The target is the ribonuclease P protein component from a Clostridiaceae bacterium.

Target sequence: MKRTEMLCKNYEFERVFRKGNYYNSKYLTIYVRPRVDDRLLLGITVSKQVKGSVKRNLVKRWLREVYRSTEDDICSGYEIIMYGRLKPELMDYYKLANAWRKLIREANIYCPNVVEDSTDGPSI

Starting minibinder sequence: QSLLGKFQLLANMAVDDEMAIELANTMTSMIEDNRVTPEDLRVARELAGDIQRFLDRKRGAGEFGPRQREQARALRRLEAAIAAA

Here is the predicted structure of the unmutated complex.
Amino acid sequence: MKRTEMLCKNYEFERVFRKGNYYNSKYLTIYVRPRVDDRLLLGITVSKQVKGSVKRNLVKRWLREVYRSTEDDICSGYEIIMYGRLKPELMDYYKLANAWRKLIREANIYCPNVVEDSTDGPSI
Amino acid sequence: QSLLGKFQLLANMAVDDEMAIELANTMTSMIEDNRVTPEDLRVARELAGDIQRFLDRKRGAGEFGPRQREQARALRRLEAAIAAA
Repeated sequence: MKRTEMLCKNYEFERVFRKGNYYNSKYLTIYVRPRVDDRLLLGITVSKQVKGSVKRNLVKRWLREVYRSTEDDICSGYEIIMYGRLKPELMDYYKLANAWRKLIREANIYCPNVVEDSTDGPSI
Repeated sequence: QSLLGKFQLLANMAVDDEMAIELANTMTSMIEDNRVTPEDLRVARELAGDIQRFLDRKRGAGEFGPRQREQARALRRLEAAIAAA
């Protein structure tokens, strides 16, 4: 992760679960809570339907990679939990990535890098 | 966003060494901070049962140490909150 800190303390997860807003999809739920500073914090968890440590770690790895692929487009100043809802047999990386991209817009935490201002302007 | 929906999401999360305390503490706080319904409490009891089964597996595997004792204390607090509600 380049600019994202991992949630690691019990009270941090609790705060986000309790006080954050959640946004659902079939494959993924996210919890989002605004911060008063500009830090960006991420937690990752999975459904109890994901049995065994090997499968849980696979889904967590997919979620981390999905997040990492969009990290530069995430607004600062939030605490986020990604919660994988389905067994790995019932989804794939693409479905998680697509769900994530939809949810970050719904949660209003999508802050894409814009083309740098230029006096020449962009080509058509 | 409904309180029952939040309870159901928490109760459907995987319980492991990293999340057992988090889930127990969160559910306890939600019960203590809100007016809960019998259905909310039924869902909370599901989570408590999942945590107990997790701890039973750790005990049966010979993996019950200081972390699991801490997880058990969090579970007892959750059970107490359910009973008092």

All structures and changes in binding here are computed, not measured.

E18R yields a binder predicted to grip the target far less firmly than the parent sequence, meaning the best design so far, here the starting one. Binder Glu18 sits in a loop and forms a salt bridge with target Lys60. Arginine puts a positive charge beside that lysine, probably turning attraction into repulsion, and the variant cannot be placed reliably on the target. Glu18 stays.

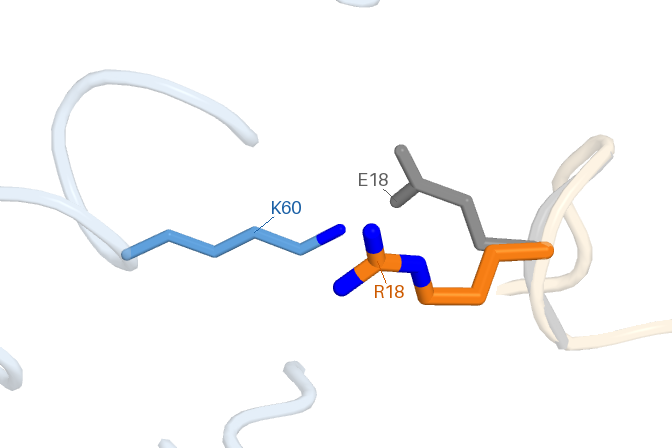
E18R overlaid on the parent's pose, with the old side chain in gray, the new one in orange and target Lys60 in blue. Dashes in these pictures mark polar contacts in a single prediction; only those that persist from model to model count as bonds in the text.

When R53E is introduced into the parent sequence, predicted binding is weakened. Arg53, in the binder's third helix, has no lasting contact with the target, and the variant's binding position is uncertain, so contacts do not explain the loss. The charge reversal may disturb the binder's own helices. It is not kept.

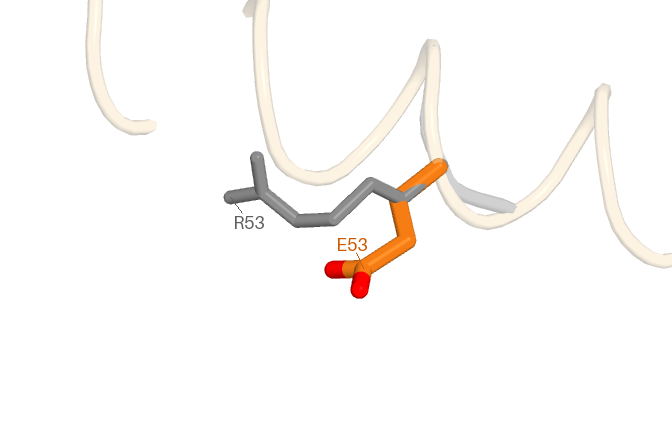
R53E overlaid on the parent's pose, with no target residue near enough to draw.

Computationally, the binder carrying L23F binds very unfavorably compared with the parent sequence. Leu23, in the binder's second helix, only grazes target Phe17. A larger aromatic side chain could in principle extend that contact, but the variant has no well-defined bound arrangement, which suggests too little room for the rigid ring. Leucine is retained.

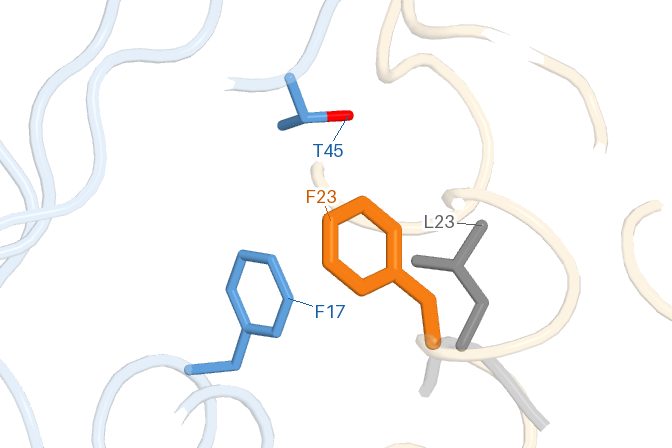
L23F overlaid on the parent's pose, near target Phe17 and Thr45.

With T26Q in place, predicted binding falls sharply. Binder Thr26, also in the second helix, rests against target Glu14. Glutamine is longer and more flexible, and may not fit where the helix lies close to the target, though there is no dependable model of the variant complex to confirm this. The mutation is dropped.

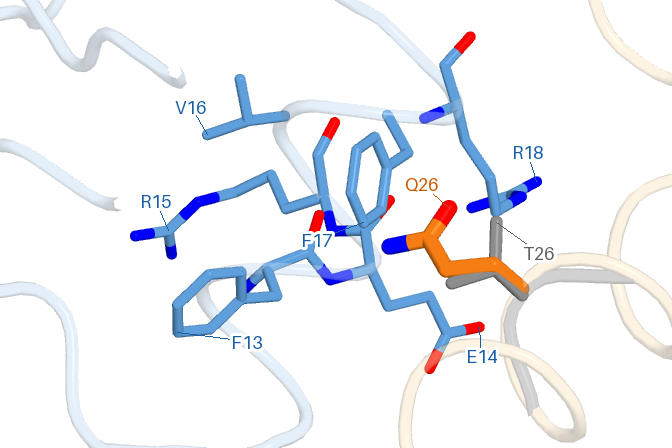
T26Q overlaid on the parent's pose, beside the target stretch from Phe13 to Arg18.

M13I yields a binder expected to grip the target more firmly than the parent sequence. From the binder's loop, Met13 lies against target Phe17, Tyr31 and Tyr83. Isoleucine keeps Phe17 and Tyr83 and trades Tyr31 for Thr45, while neighboring binder Ala14 gains contact with target Lys48. The branched, less flexible side chain may steady the loop on this largely aromatic patch. Ile13 joins the parent sequence.

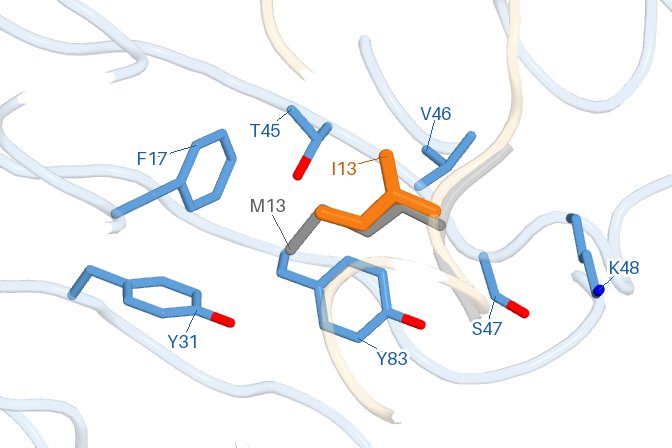
M13I among target residues including Phe17, Tyr31, Thr45, Lys48 and Tyr83.

When D16G is introduced, modelled binding is greatly weakened. Asp16, in the same binder loop, forms a salt bridge with target Lys60. Glycine removes the charge and frees the backbone, and either effect could explain why the variant finds no clear seat on the target. Asp16 stays.

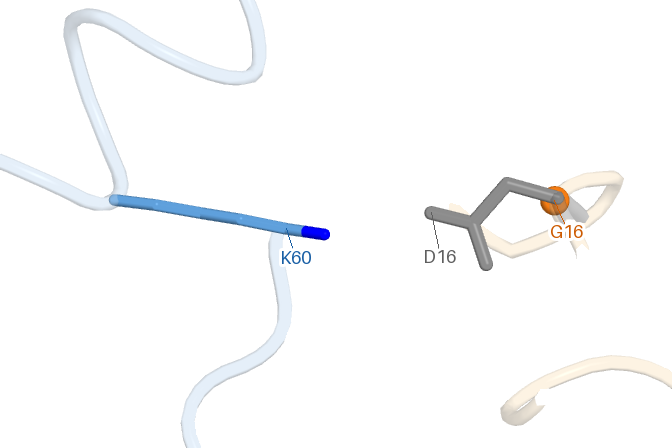
D16G overlaid on the parent's pose, near target Lys60.

The variant carrying D50Q is computed to bind much less favorably than the parent sequence. Asp50, in the binder's third helix, forms a salt bridge with target Lys48, which the neutral glutamine hardly touches. That lysine also loses its hydrogen bond to the backbone of binder Ala11 and its contact with binder Ala14. The negative charge therefore seems to hold Lys48 where the binder can engage it, and Asp50 is retained.

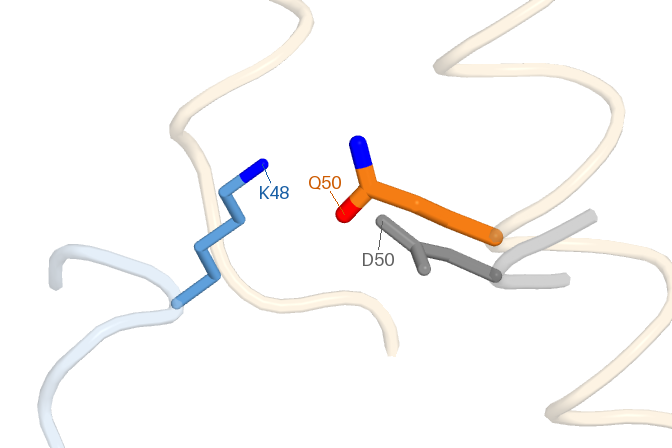
D50Q beside target Lys48.

With A80R in place, predicted binding rises. Position 80 lies in the binder's fourth helix, and neither alanine nor arginine makes a persistent contact with the target, so the interface offers no explanation. An effect on the binder's fold or overall charge is possible. Arg80 is carried forward alongside Ile13.

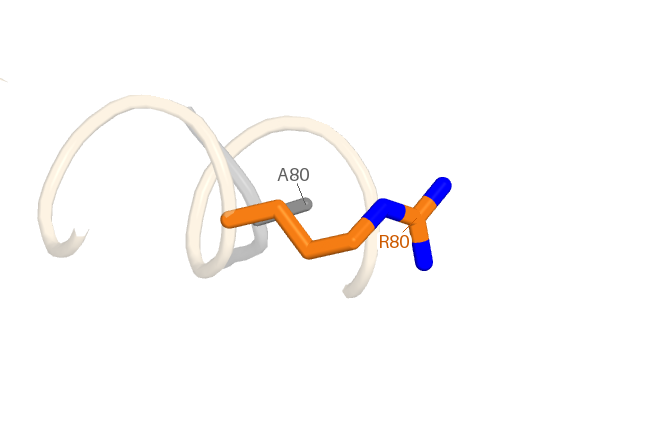
A80R, with no target residue close enough to show.

The reversion I13M yields a binder predicted to hold the target less firmly than the parent sequence. Methionine keeps the loop's contacts with target Phe17, Thr45 and Tyr83 and adds Tyr31, and binder Lys6 gains a hydrogen bond to the backbone of target Gly20. However, binder Ala14 parts from target Lys48, binder Met19 from target Thr45, and binder Glu22 from the backbone of target Tyr11. In this setting, methionine's extra reach appears to come at its neighbors' expense. Ile13 stays.

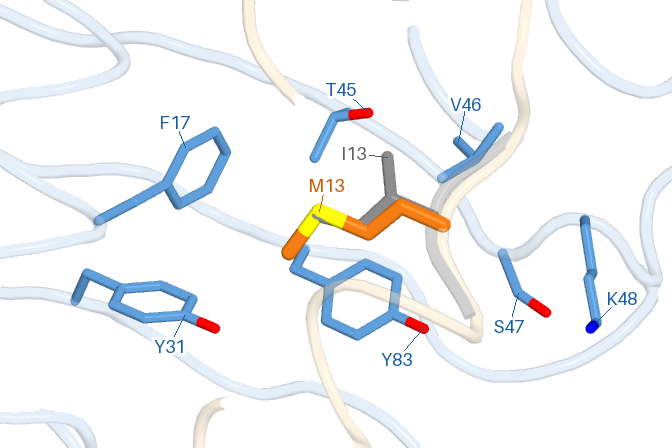
I13M among target residues including Phe17, Tyr31, Thr45 and Tyr83.

When E22P is introduced into the parent sequence, predicted binding is greatly improved. Glu22, early in the binder's second helix, touches target Asn10 and Phe13 and hydrogen bonds to the backbone of target Tyr11 and Glu14, but it also sits near the negative charge of Glu14. Proline keeps the Asn10 and Phe13 contacts without that like-charge pairing. Binder Ala14, Glu18 and Ile21 settle against target Arg56, Phe13 and Asn10, respectively, while binder Ser29 loses a hydrogen bond to target Glu14 and binder Glu46 a salt bridge to target Lys48. Relief of repulsion and closer packing probably outweigh the lost polar bonds, and proline is often well tolerated in a helix's first turn. Pro22 joins the parent sequence.

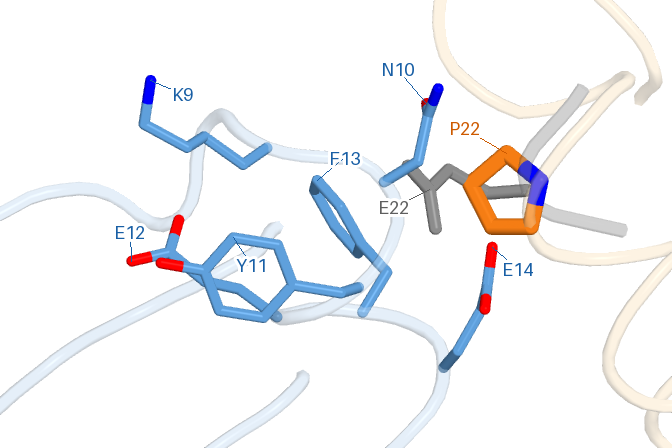
E22P beside the target stretch from Lys9 to Glu14.

Computationally, the binder carrying I13M, now alongside Pro22, binds comparably to the parent sequence. Methionine again adds target Tyr31 to the loop's contacts, and binder Ala14 again loses target Lys48, but this time binder Met19 gives up nothing. Isoleucine's advantage apparently depends on the surrounding sequence. With no gain from reverting, Ile13 remains.

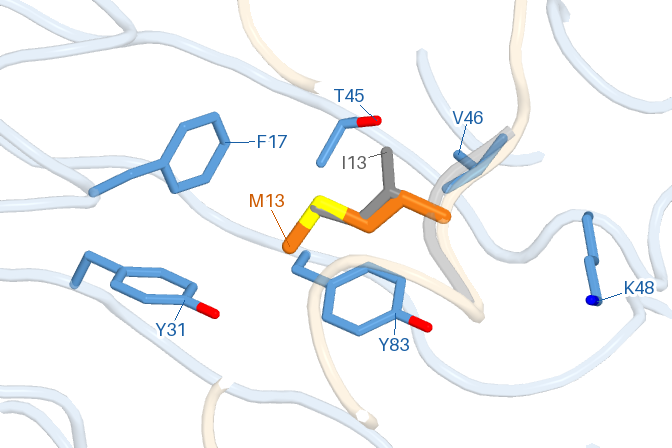
I13M with target Phe17, Tyr31, Thr45, Val46, Lys48 and Tyr83.

With E46R in place, predicted binding stays level. Glu46, in the binder's third helix, now only brushes target Lys48, and arginine makes no regular contact with the target. There is probably little to lose, since binder Asp50 already pairs with that lysine. The parent sequence is unchanged.

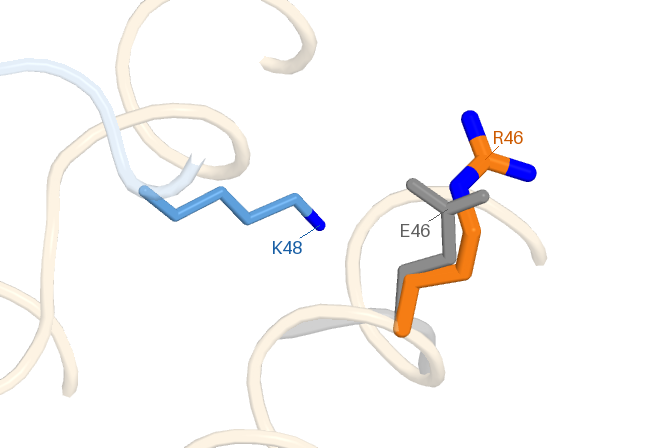
E46R near target Lys48.

T26D yields a binder expected to grip the target far less firmly than the parent sequence. By now, binder Thr26 lies against target Phe17 and Arg18. Aspartate might pair with the arginine, but it also brings a charge near the aromatic ring and target Glu14, and no reliable complex emerges. Together with T26Q, this suggests that the site suits threonine's compact, partly nonpolar shape. Thr26 is kept.

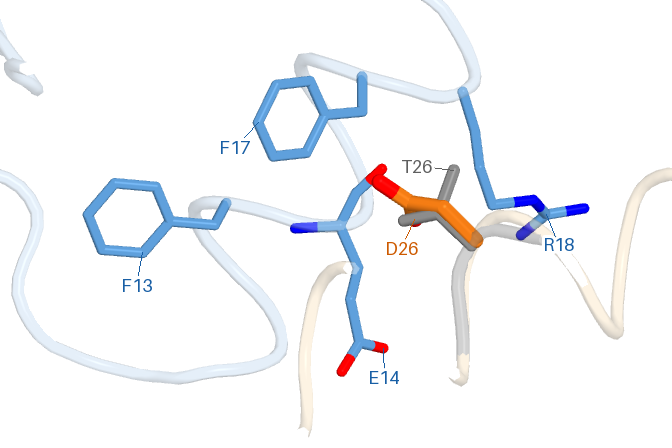
T26D overlaid on the parent's pose, near target Phe13, Glu14, Phe17 and Arg18.

When D50E is introduced, modelled binding is left essentially unchanged. Glutamate preserves the salt bridge from the binder's third helix to target Lys48 and also leans against that residue. Since glutamine is similar in size but neutral, and fares far worse in an earlier parent sequence, charge appears to matter more than length here. Asp50 stays.

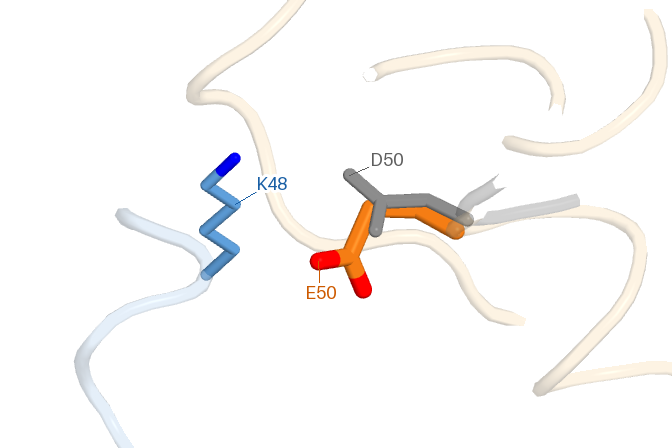
D50E beside target Lys48.

The variant carrying V15A is computed to bind about as well as the parent sequence. Val15, in the binder's loop, makes only glancing contact with target Arg56. Alanine loses it, while binder Glu46 regains its salt bridge with target Lys48. The valine side chain seems to contribute little, but the mutation brings no benefit and is not adopted.

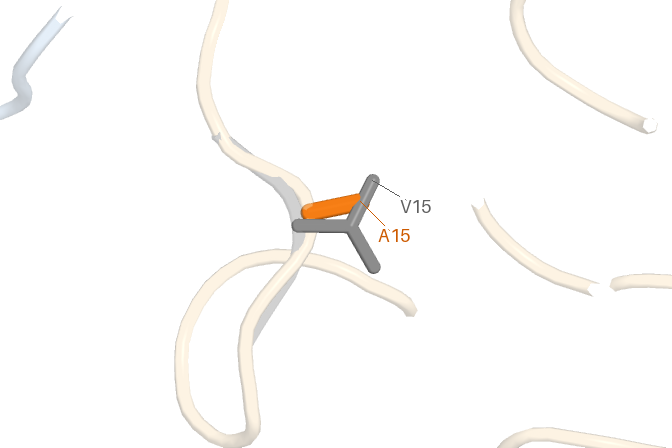
V15A, with no target residue near enough to draw.

With I21E in place, predicted binding holds steady. Ile21, in the binder's second helix, rests on target Asn10. Glutamate keeps that contact and adds a hydrogen bond to it, and binder Glu46 again pairs with target Lys48. Such polar bonds may do little more than replace bonds to water. Ile21 remains.

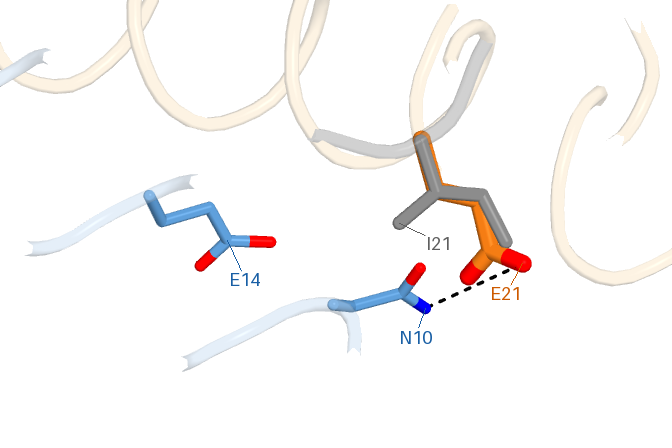
I21E near target Asn10 and Glu14.

R57E yields a binder predicted to grip the target just as firmly as the parent sequence. Neither side chain at this position in the binder's third helix engages the target consistently. Unlike R53E one turn away, this charge reversal is tolerated, a difference the contacts leave unexplained. It is not carried forward.

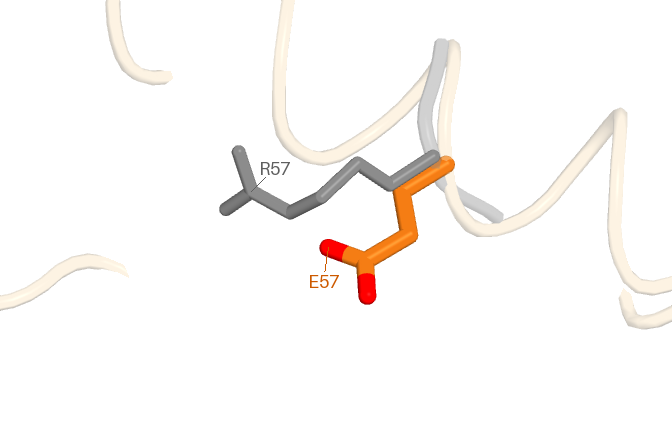
R57E, with no target residue close enough to show.

When D33N is introduced, computed binding is essentially unchanged. Asp33, in the binder's second helix, forms a salt bridge with target Arg18, whereas asparagine keeps no regular contact. This bridge seems dispensable, perhaps because other binder residues also engage Arg18. Asp33 stays.

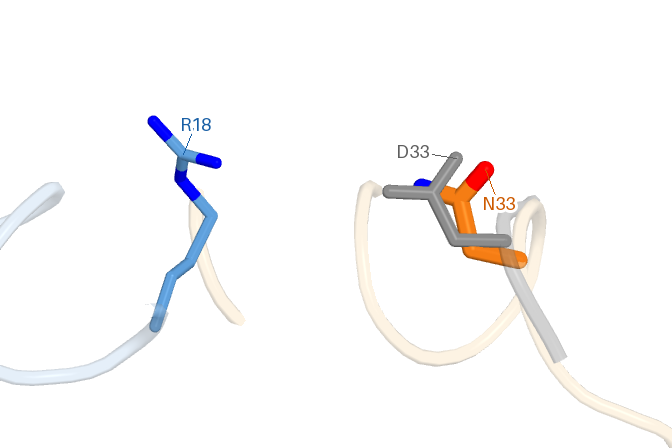
D33N near target Arg18.

The best design overall carries M13I, E22P and A80R, and is predicted to bind far better than the starting sequence, with a confidently modelled interface.

Final sequence: QSLLGKFQLLANIAVDDEMAIPLANTMTSMIEDNRVTPEDLRVARELAGDIQRFLDRKRGAGEFGPRQREQARALRRLERAIAAA

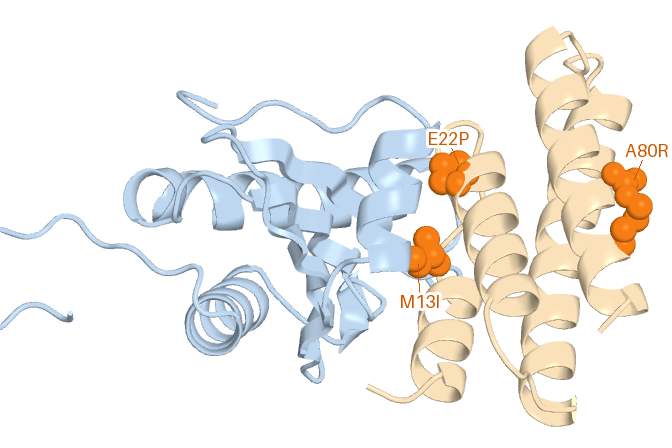
The final complex, with the target in pale blue, the binder in pale orange and the side chains that differ from the start as orange spheres.

Against this target, the predictions favor a binder that covers target Phe13, Phe17, Thr45 and Tyr83 with well-fitted, mostly nonpolar side chains. On the binder, that means isoleucine at 13 (methionine matches it once Pro22 is present), proline at 22, leucine at 23 and threonine at 26. Binder Leu9, Leu10 and Met19 add to this surface, and the backbones of binder Asn12 and Ala14 hydrogen bond to target Lys48 and Val46, though no variant tests these positions.

Around that patch, the predictions favor acidic binder residues facing the target's lysines: Asp16 and Glu18 in the loop near Lys60, and aspartate or glutamate at 50 for Lys48. They also prefer arginine at binder positions 53 and 80, for reasons the contacts do not reveal, while positions 15, 21, 33, 46 and 57 tolerate the mutations tried. They disfavor removing or reversing the negative charge at binder positions 16, 18 and 50, a bulky ring at 23, glutamine or aspartate at 26, and an acidic side chain at 22, close to target Glu14.